A helical minibinder against a bacterial nucleotidyltransferase domain

The target is a bacterial protein containing a polymerase beta nucleotidyltransferase domain. Every structure here is modelled, and every change in binding is a prediction rather than a measurement.

Target sequence: MIKTYAVPAIINEKVRKYFEAILPSSEIITVYIFGSQVRGSIQNASDIDIAILFDEPAYKNDPIGTSAPAYLAATRVGLATALETDVTILNTASLEIAYEVITSGICLVNTDEEKKITYEITLRGMYYDFKPFLEEIRSECIASL

Starting binder sequence: MEFAIKLFNKFYGQMLDDVLIQAYLTNGGIPILSDEQKKKFIEVFKKNFDEYIKEAEELEKKQ

The predicted pose of the binder on its target:
């Protein structure tokens, strides 16, 4: 079992600050942090992994306009913390990454509780349906050395 | 300033990759941006870069 650690308050503060600043004109549903910053010690986790869920129609209709402010906000987080930052767009992420985000990540920004819950339930269901298939493919890759 | 520029260029590349994935899903498996989307991407890049560099320069002056 992987233990989650408390994310340093400064990282939480910067992520909230920069993403909340763009909310009035953004289509952001949620912002999470995940990955090594959440799972491990600070000494072993140098990158900030940020995951963003956009309103699906908005992102499909204008992925550039919808996502650009969020990438700029993420860049500002990296600049302010002097840490490398990565962004994952949950709308197009793999099931495995998205499942990691919603199950072991920390949601720092939530603009629509109903859409967040619907997304997470749907994703868990999709992952559960595909988990046995993914495990079979992994076994086939190992067996086919 | 080197770190700041490197970080922005990384995110510009990540943004392009994510936009191309969405185009792939929208265009029946072909990751093509329209001419209008290409122009918009360049405009957004230039605007965001200018804003970001000013912020990075101000941060350096505090040191």
């Amino acid at each position: 079992m992987i233990k989650t650690y408390a994310v340093p308050a400064i990282i939480n503060e910067k992520v909230r600050k920069y993403f909340e600043a763009i909310l009035p004109s953004s289509e952001i549903i949620t912002v999470y942090i995940f990955g090594s910053q959440v799972r491990g010690s600070i000494q072993n986790a140098s990158d900030i992994d940020i995951a963003i869920l956009f309103d699906e129609p908005a992102y499909k209709n204008d992925p550039i306009g919808t996502s650009a402010p969020a990438y700029l906000a993420a860049t500002r987080v990296g600049l302010a913390t002097a840490l490398e930052t990565d962004v994952t767009i949950l709308n197009t992420a793999s099931l495995e990454i998205a499942y990691e985000v919603i199950t072991s990540g920390i949601c720092l920004v939530n603009t629509d509780e109903e859409k967040k819950i619907t997304y997470e339930i749907t994703l868990r269901g999709m992952y559960y349906d595909f988990k046995p298939f993914l495990e079979e493919i992994r076994s086939e890759c190992i067996a086919s050395l | 300033m080197e770190f700041a520029i490197k970080l922005f260029n990384k995110f510009y590349g990540q943004m392009l990759d994510d936009v191309l994935i969405q185009a792939y899903l929208t265009n029946g498996g072909i990751p093509i941006l329209s001419d209008e989307q290409k122009k918009k991407f360049i405009e957004v890049f230039k605007k965001n870069f200018d804003e970001y560099i000013k912020e990075a320069e101000e941060l350096e002056k505090k040191q």

The 63-residue starting design lays two helices against the target. On the first, Phe3, Leu7, Phe11, Met15 and Val19 follow a largely nonpolar helical surface, while Lys10 and Gln14 reach the target strand containing Thr85 and Asp86. The second helix covers target Ile64, Leu72 and Leu79 and forms salt bridges to target Asp62 and Arg76. All mutations are in the binder, and each variant is made from and compared with the running best, initially the starting design.

1. Glu51Ser and Glu55Asp alter the salt-bridge partners of target Arg76, and Leu59Val shortens a side chain resting on target Leu79. Predicted binding is essentially unchanged, and the mutations are not kept. Ser51 hydrogen-bonds to Arg76, Asp55 retains its bridge and Val59 still reaches Leu79, so shorter residues apparently do much the same work.

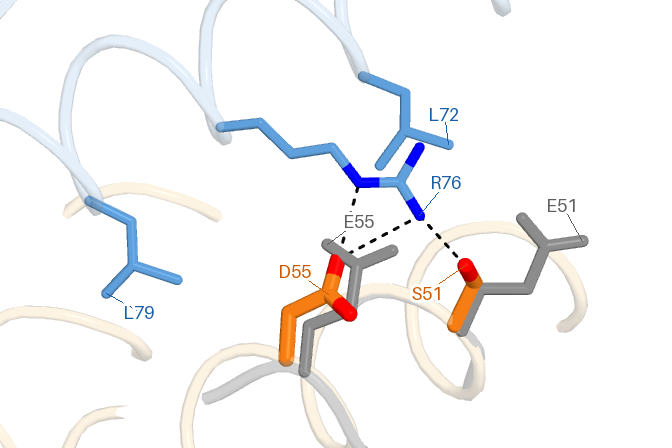
Glu51Ser and Glu55Asp near target Leu72, Arg76 and Leu79, with old side chains gray, new ones orange and target residues blue. These views use one predicted model apiece and draw its polar contacts as dashes; only those that persist from model to model count as bonds in the text.

2. Leu7Asn, Phe41His and Glu55Gln replace residues that meet target Thr75 and Gly78, Ile64, and Arg76, respectively. The variant is predicted to bind more weakly and cannot be placed reliably. Added polarity at nonpolar contacts and the lost charge could each contribute.

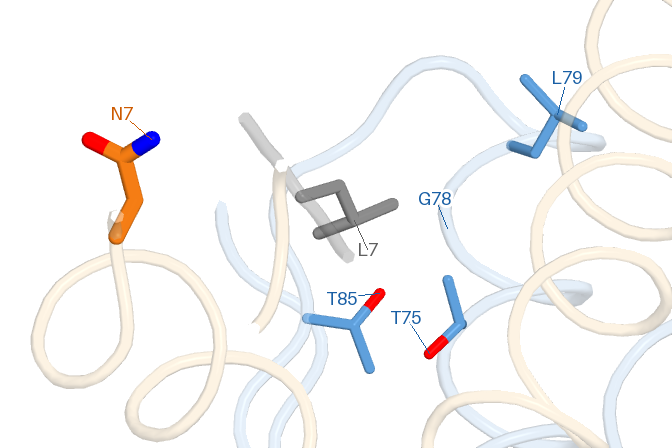
Leu7Asn, overlaid on the earlier pose, with target Thr75, Gly78, Leu79 and Thr85.

3. Gln14Tyr changes a hydrogen-bond partner of target Asp86. Asp18Ile changes a residue that hydrogen-bonds to target Tyr71 and, through its backbone, Tyr59, and lies against Ile89. The calculation disfavors the pair and leaves the binding geometry uncertain. Bulky, greasier groups may suit these polar contacts poorly.

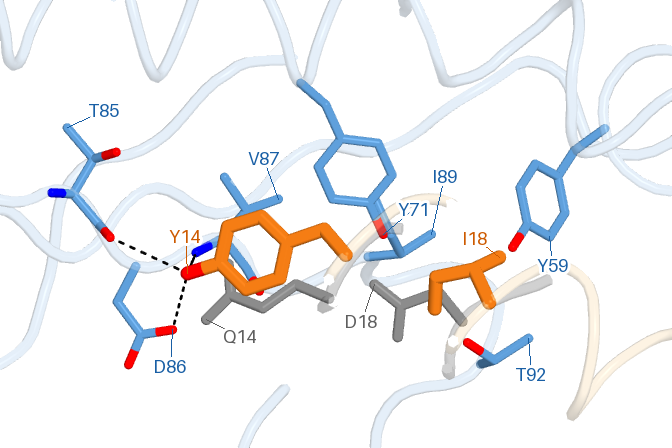
Gln14Tyr and Asp18Ile among target Tyr59, Tyr71, Asp86 and Ile89.

4. Gln14Leu, Gln22Leu and Ala56Leu put leucine where the binder bonds to target Asp86, lies against Tyr59, Lys60 and Pro63, and grazes Leu79, respectively. This variant scores below the running best, with no dependable model of the complex. Leucine cannot hydrogen-bond to Asp86, which is one possible cost.

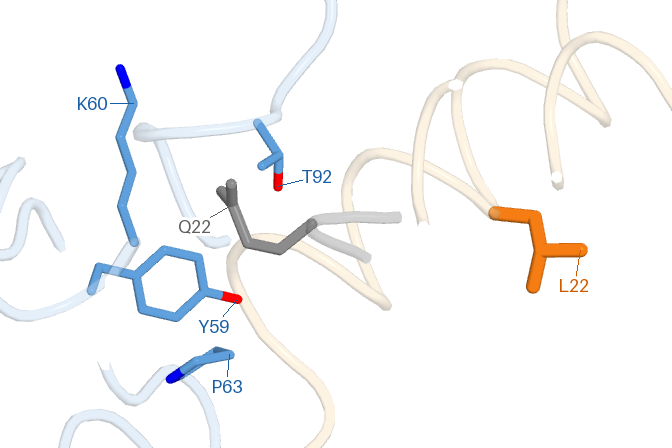
Gln22Leu, superimposed on the earlier pose, beside target Tyr59, Lys60 and Pro63.

5. Leu7Asn returns with Phe11His and Lys40Met. Phe11 sits between target Tyr71, Ala74 and Thr75 and strand residues 85 to 87, while Lys40 pairs with target Asp62 and touches Ile64. The variant scores level with the running best and is set aside. His11 keeps most of the packing and hydrogen-bonds to Thr75 and Thr85, perhaps offsetting the faint contact of Asn7 and the salt bridge that Met40 gives up.

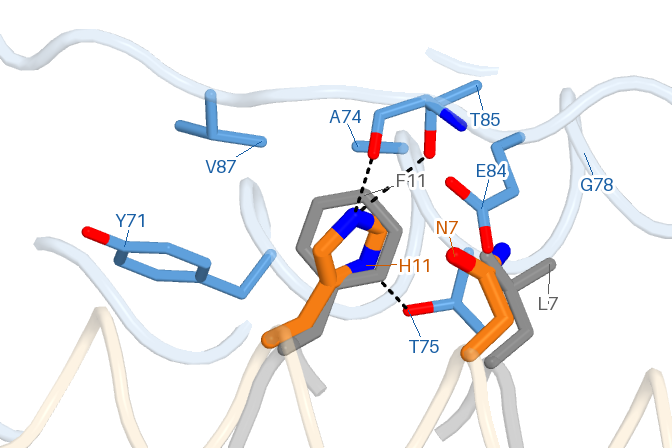
Phe11His and Leu7Asn with target Tyr71, Thr75, Gly78 and Thr85.

6. Glu51Gln neutralizes a partner of target Arg76, and Tyr52Gln removes a ring covering target Leu72, Thr75 and Leu79. Together they are expected to hurt, and no convincing complex emerges. Since position 51 lost its charge without evident harm in variant 1, the missing ring is the likelier cause.

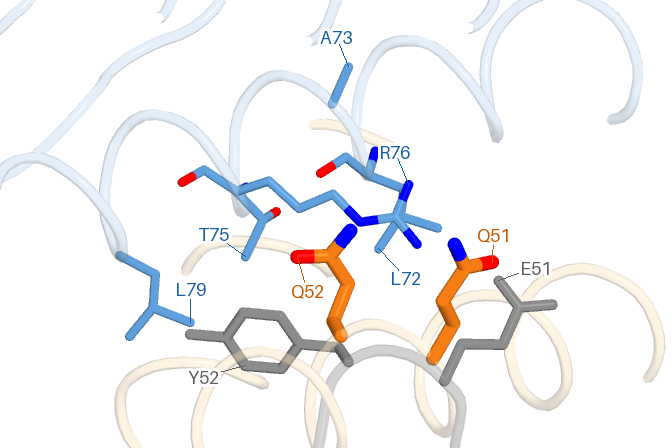
Tyr52Gln and Glu51Gln, mapped onto the earlier pose, facing target Leu72, Thr75, Arg76 and Leu79.

7. Phe11Tyr adds a hydroxyl to the ring between the target's helix and strand, and Gln14Arg puts a positive charge on a partner of target Asp86. Predicted binding hardly moves, so neither is retained. Arg14 forms a salt bridge with Asp86 and bonds to the backbone of target Val87. However, Tyr11 packs only against Tyr71 and Thr75, and binder Lys10 trades Asp86 for target Asp47. Gains and losses may cancel.

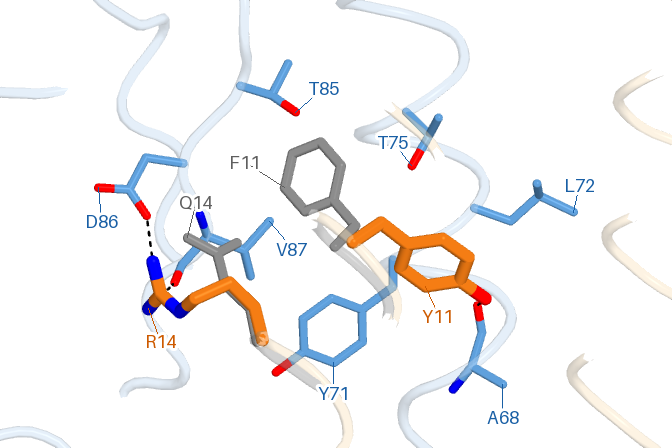
Phe11Tyr and Gln14Arg near target Tyr71, Thr75, Asp86 and Val87.

8. Leu25Lys and Ala56Lys add charge at positions that only brush target Thr92 and Leu79. The changes are predicted to diminish binding, and the binder's placement becomes doubtful. Such slight original contacts do not explain the result.

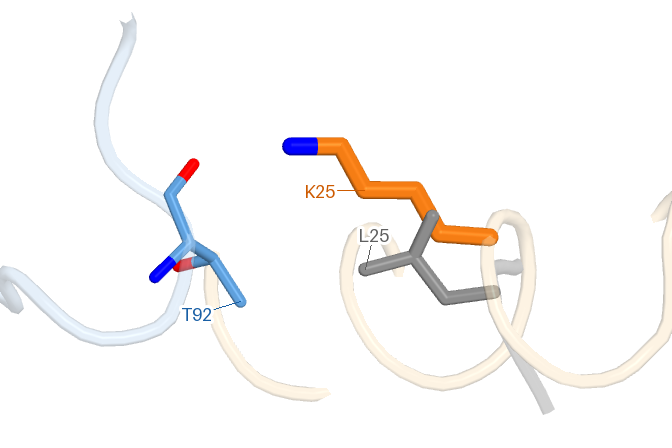
Leu25Lys, laid over the earlier pose, near target Thr92.

9. Val19Met lengthens a side chain nestled against target Pro63 and Ile64, and Gln37Lys changes one that just reaches Ile64. The variant scores below the running best and lacks a trustworthy pose. Methionine may fit the space less neatly than valine, though its effect is not isolated.

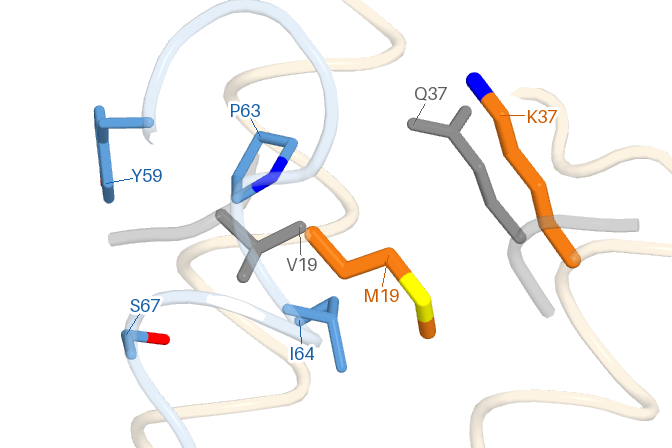
Val19Met and Gln37Lys around target Pro63 and Ile64.

10. Phe3Leu removes a ring lying on target Ala82 and Leu83. Lys10Ile removes an amine that bridges target Glu84 and Asp86 and bonds to the backbone of Thr85. Weaker binding is predicted, without a clear docking arrangement. Isoleucine cannot make those polar interactions, and leucine may cover the loop less fully.

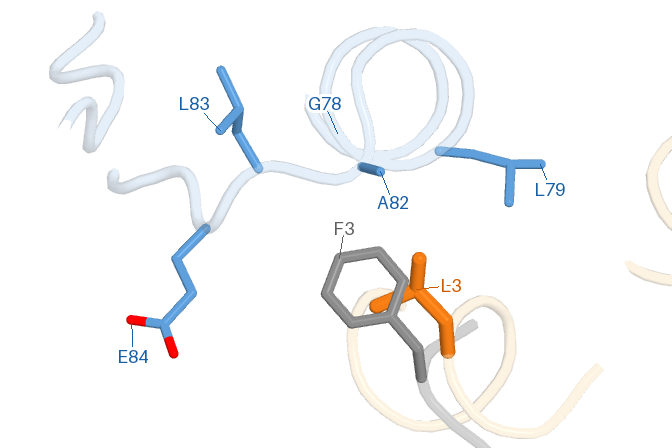
Phe3Leu beside target Ala82, Leu83 and Glu84.

11. Phe8Leu, Leu25Lys and Glu55Ile alter a contact with target Thr75, a glancing one with Thr92 and a salt bridge with Arg76, respectively. The calculation disfavors the combination and cannot position it with confidence. As in variant 2, losing the acid at 55 may matter, but other mutations again cloud the picture.

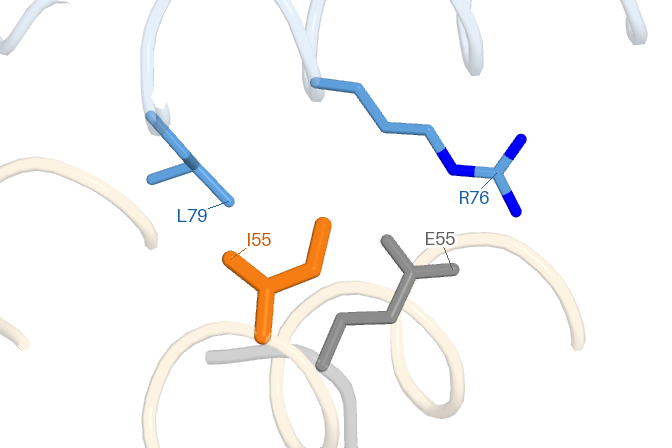
Glu55Ile next to target Arg76 and Leu79.

12. Phe8Leu and Phe11Tyr change neighboring rings that both touch target Thr75. The pair is expected to hurt, and its pose is unresolved. Tyr11 was tolerated in variant 7, so either Leu8 is costly or Arg14 was compensating there.

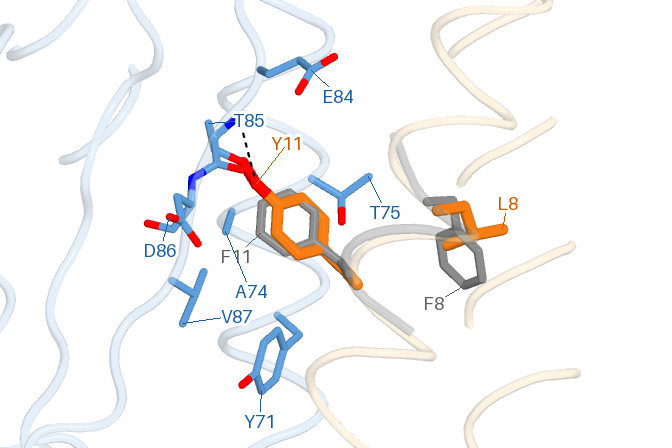
Phe11Tyr and Phe8Leu with target Tyr71, Thr75 and Thr85.

13. Gln14Ala removes the amide bonded to target Asp86, and Ala56Trp puts a large ring at the fringe of target Leu79. This variant is predicted to bind more weakly, again with no reliable geometry. The lost hydrogen bond or crowding at 56 could be responsible.

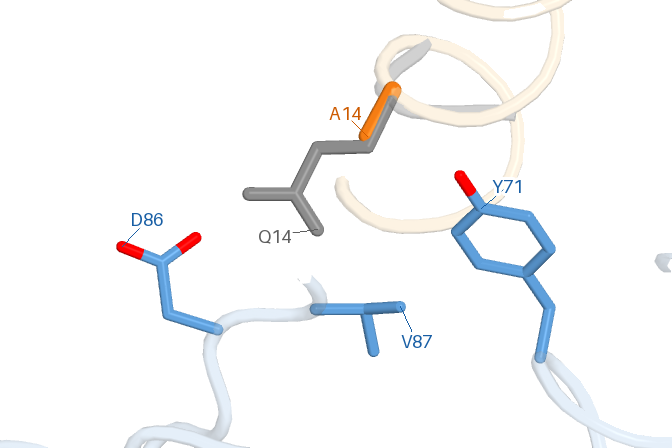
Gln14Ala opposite target Tyr71, Asp86 and Val87.

14. Val19Ala trims the contact with target Pro63 and Ile64, Lys40Asn shortens and neutralizes the partner of target Asp62, and Asn48Gln extends a residue on target Leu72. The result scores below the running best, and how it would sit is unclear. With variant 9, it suggests that position 19 may be sensitive to size in both directions.

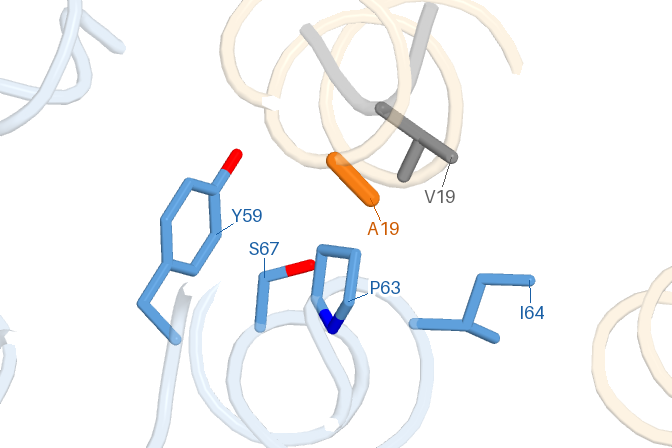
Val19Ala, set onto the earlier pose, by target Pro63, Ile64 and Ser67.

15. Phe11Ile replaces the ring between the target's helix and strand, Asp18Ser shrinks the residue by target Tyr59, Tyr71 and Ile89, and Lys40Gln neutralizes the partner of target Asp62. The variant is predicted to bind far more tightly and becomes the running best, carrying all three forward. Ile11 keeps target Tyr71, Ala74, Thr75 and Thr85 but releases Asp86 and Val87, while binder Tyr12 now packs against Tyr71 and Thr75. Ser18 hydrogen-bonds to Tyr59 and target Thr92, and Gln40 hydrogen-bonds to Asp62 while still touching target Ile64. Smaller side chains may let the first helix seat better, and removing Asp18 may spare the cost of burying a charge. No single mutation can be credited.

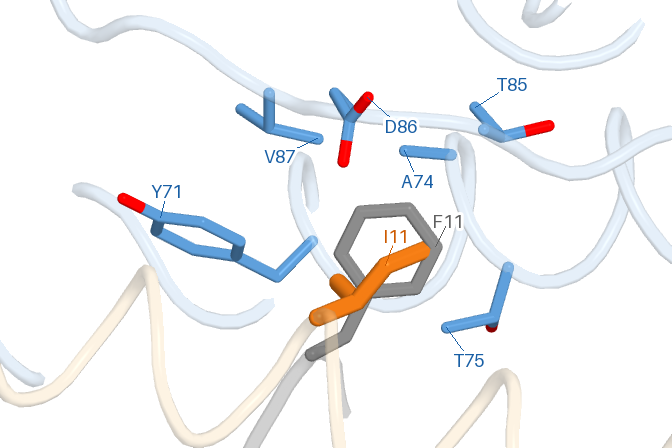
Phe11Ile amid target Tyr71, Ala74, Thr75 and Thr85.

16. Asn48Asp charges a residue on target Leu72, and Tyr52Phe removes the hydroxyl from a ring now resting on target Thr75 and Leu79. The calculation favors the pair, and both join the running best. Each keeps its partners. Binder Leu7 regains Thr75 and Tyr12 reaches Leu72, while the second helix loses some packing elsewhere. Phenylalanine may suit this largely nonpolar patch better, but the contacts do not clearly explain the gain.

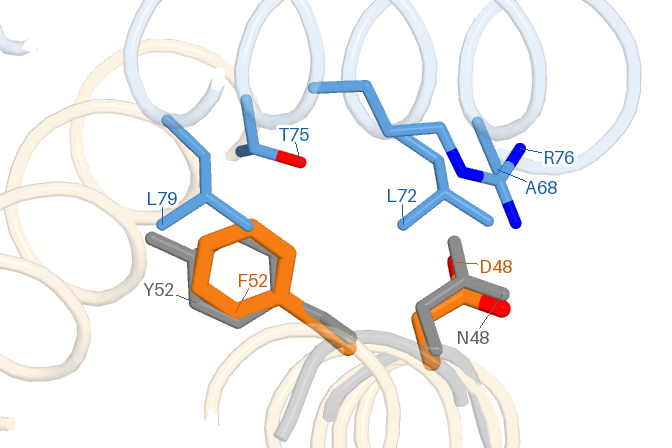
Tyr52Phe and Asn48Asp against target Leu72, Thr75, Arg76 and Leu79.

17. Phe3His puts a polar ring against target Ala82 and Leu83, and Asp48Ile puts a branched hydrocarbon against target Leu72. Binding is predicted to diminish sharply, and no credible pose is found. Histidine may cover the nonpolar loop poorly, and isoleucine is less suited to a helix-side contact that has so far favored small polar residues, but their effects cannot be separated.

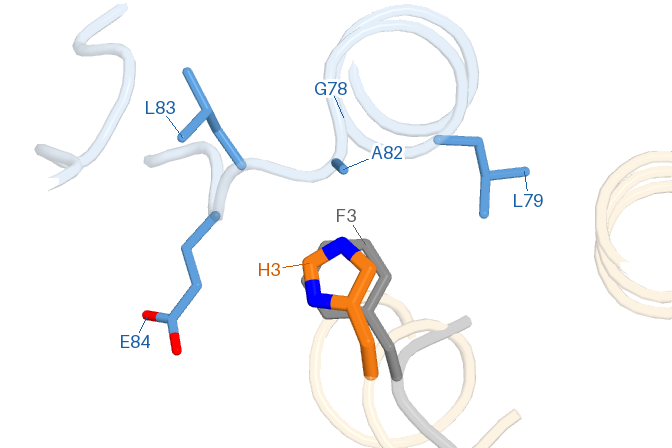
Phe3His near target Leu79, Ala82 and Leu83.

The overall best is variant 16, which carries Phe11Ile, Asp18Ser, Lys40Gln, Asn48Asp and Tyr52Phe. It scores far above the starting design, and its interface is modelled with confidence.

Final binder sequence: MEFAIKLFNKIYGQMLDSVLIQAYLTNGGIPILSDEQKKQFIEVFKKDFDEFIKEAEELEKKQ

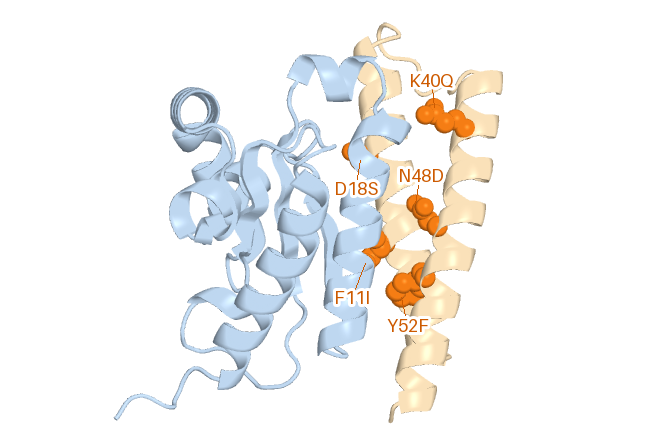
The final complex, with the target pale blue, the binder pale orange and side chains that differ from the start as orange spheres.

Against this target, the predictions favor a well-fitted nonpolar face with polar partners along its edge, although mutations were always tested in groups. Binder Leu7, Ile11, Tyr12, Met15 and Phe52 cover the target helix from Ala68 to Leu79, flanked by Phe3 on target Ala82 and Leu83 and by Val19 on target Pro63 and Ile64. Position 11 needs no aromatic ring, whereas phenylalanine is favored at 3, 8 and 52.

At the edge, the predictions favor lysine at 10 and a flexible hydrogen-bond donor at 14 for the target's acidic Glu84 to Asp86 stretch, small polar residues at 18 and 48, glutamine at 40 facing target Asp62, and an acid at 55 for target Arg76. The changes to avoid, each seen only in disfavored combinations, are nonpolar side chains at 10, 14, 18 or 48, loss of the acid at 55, resizing Val19 and enlarging Ala56.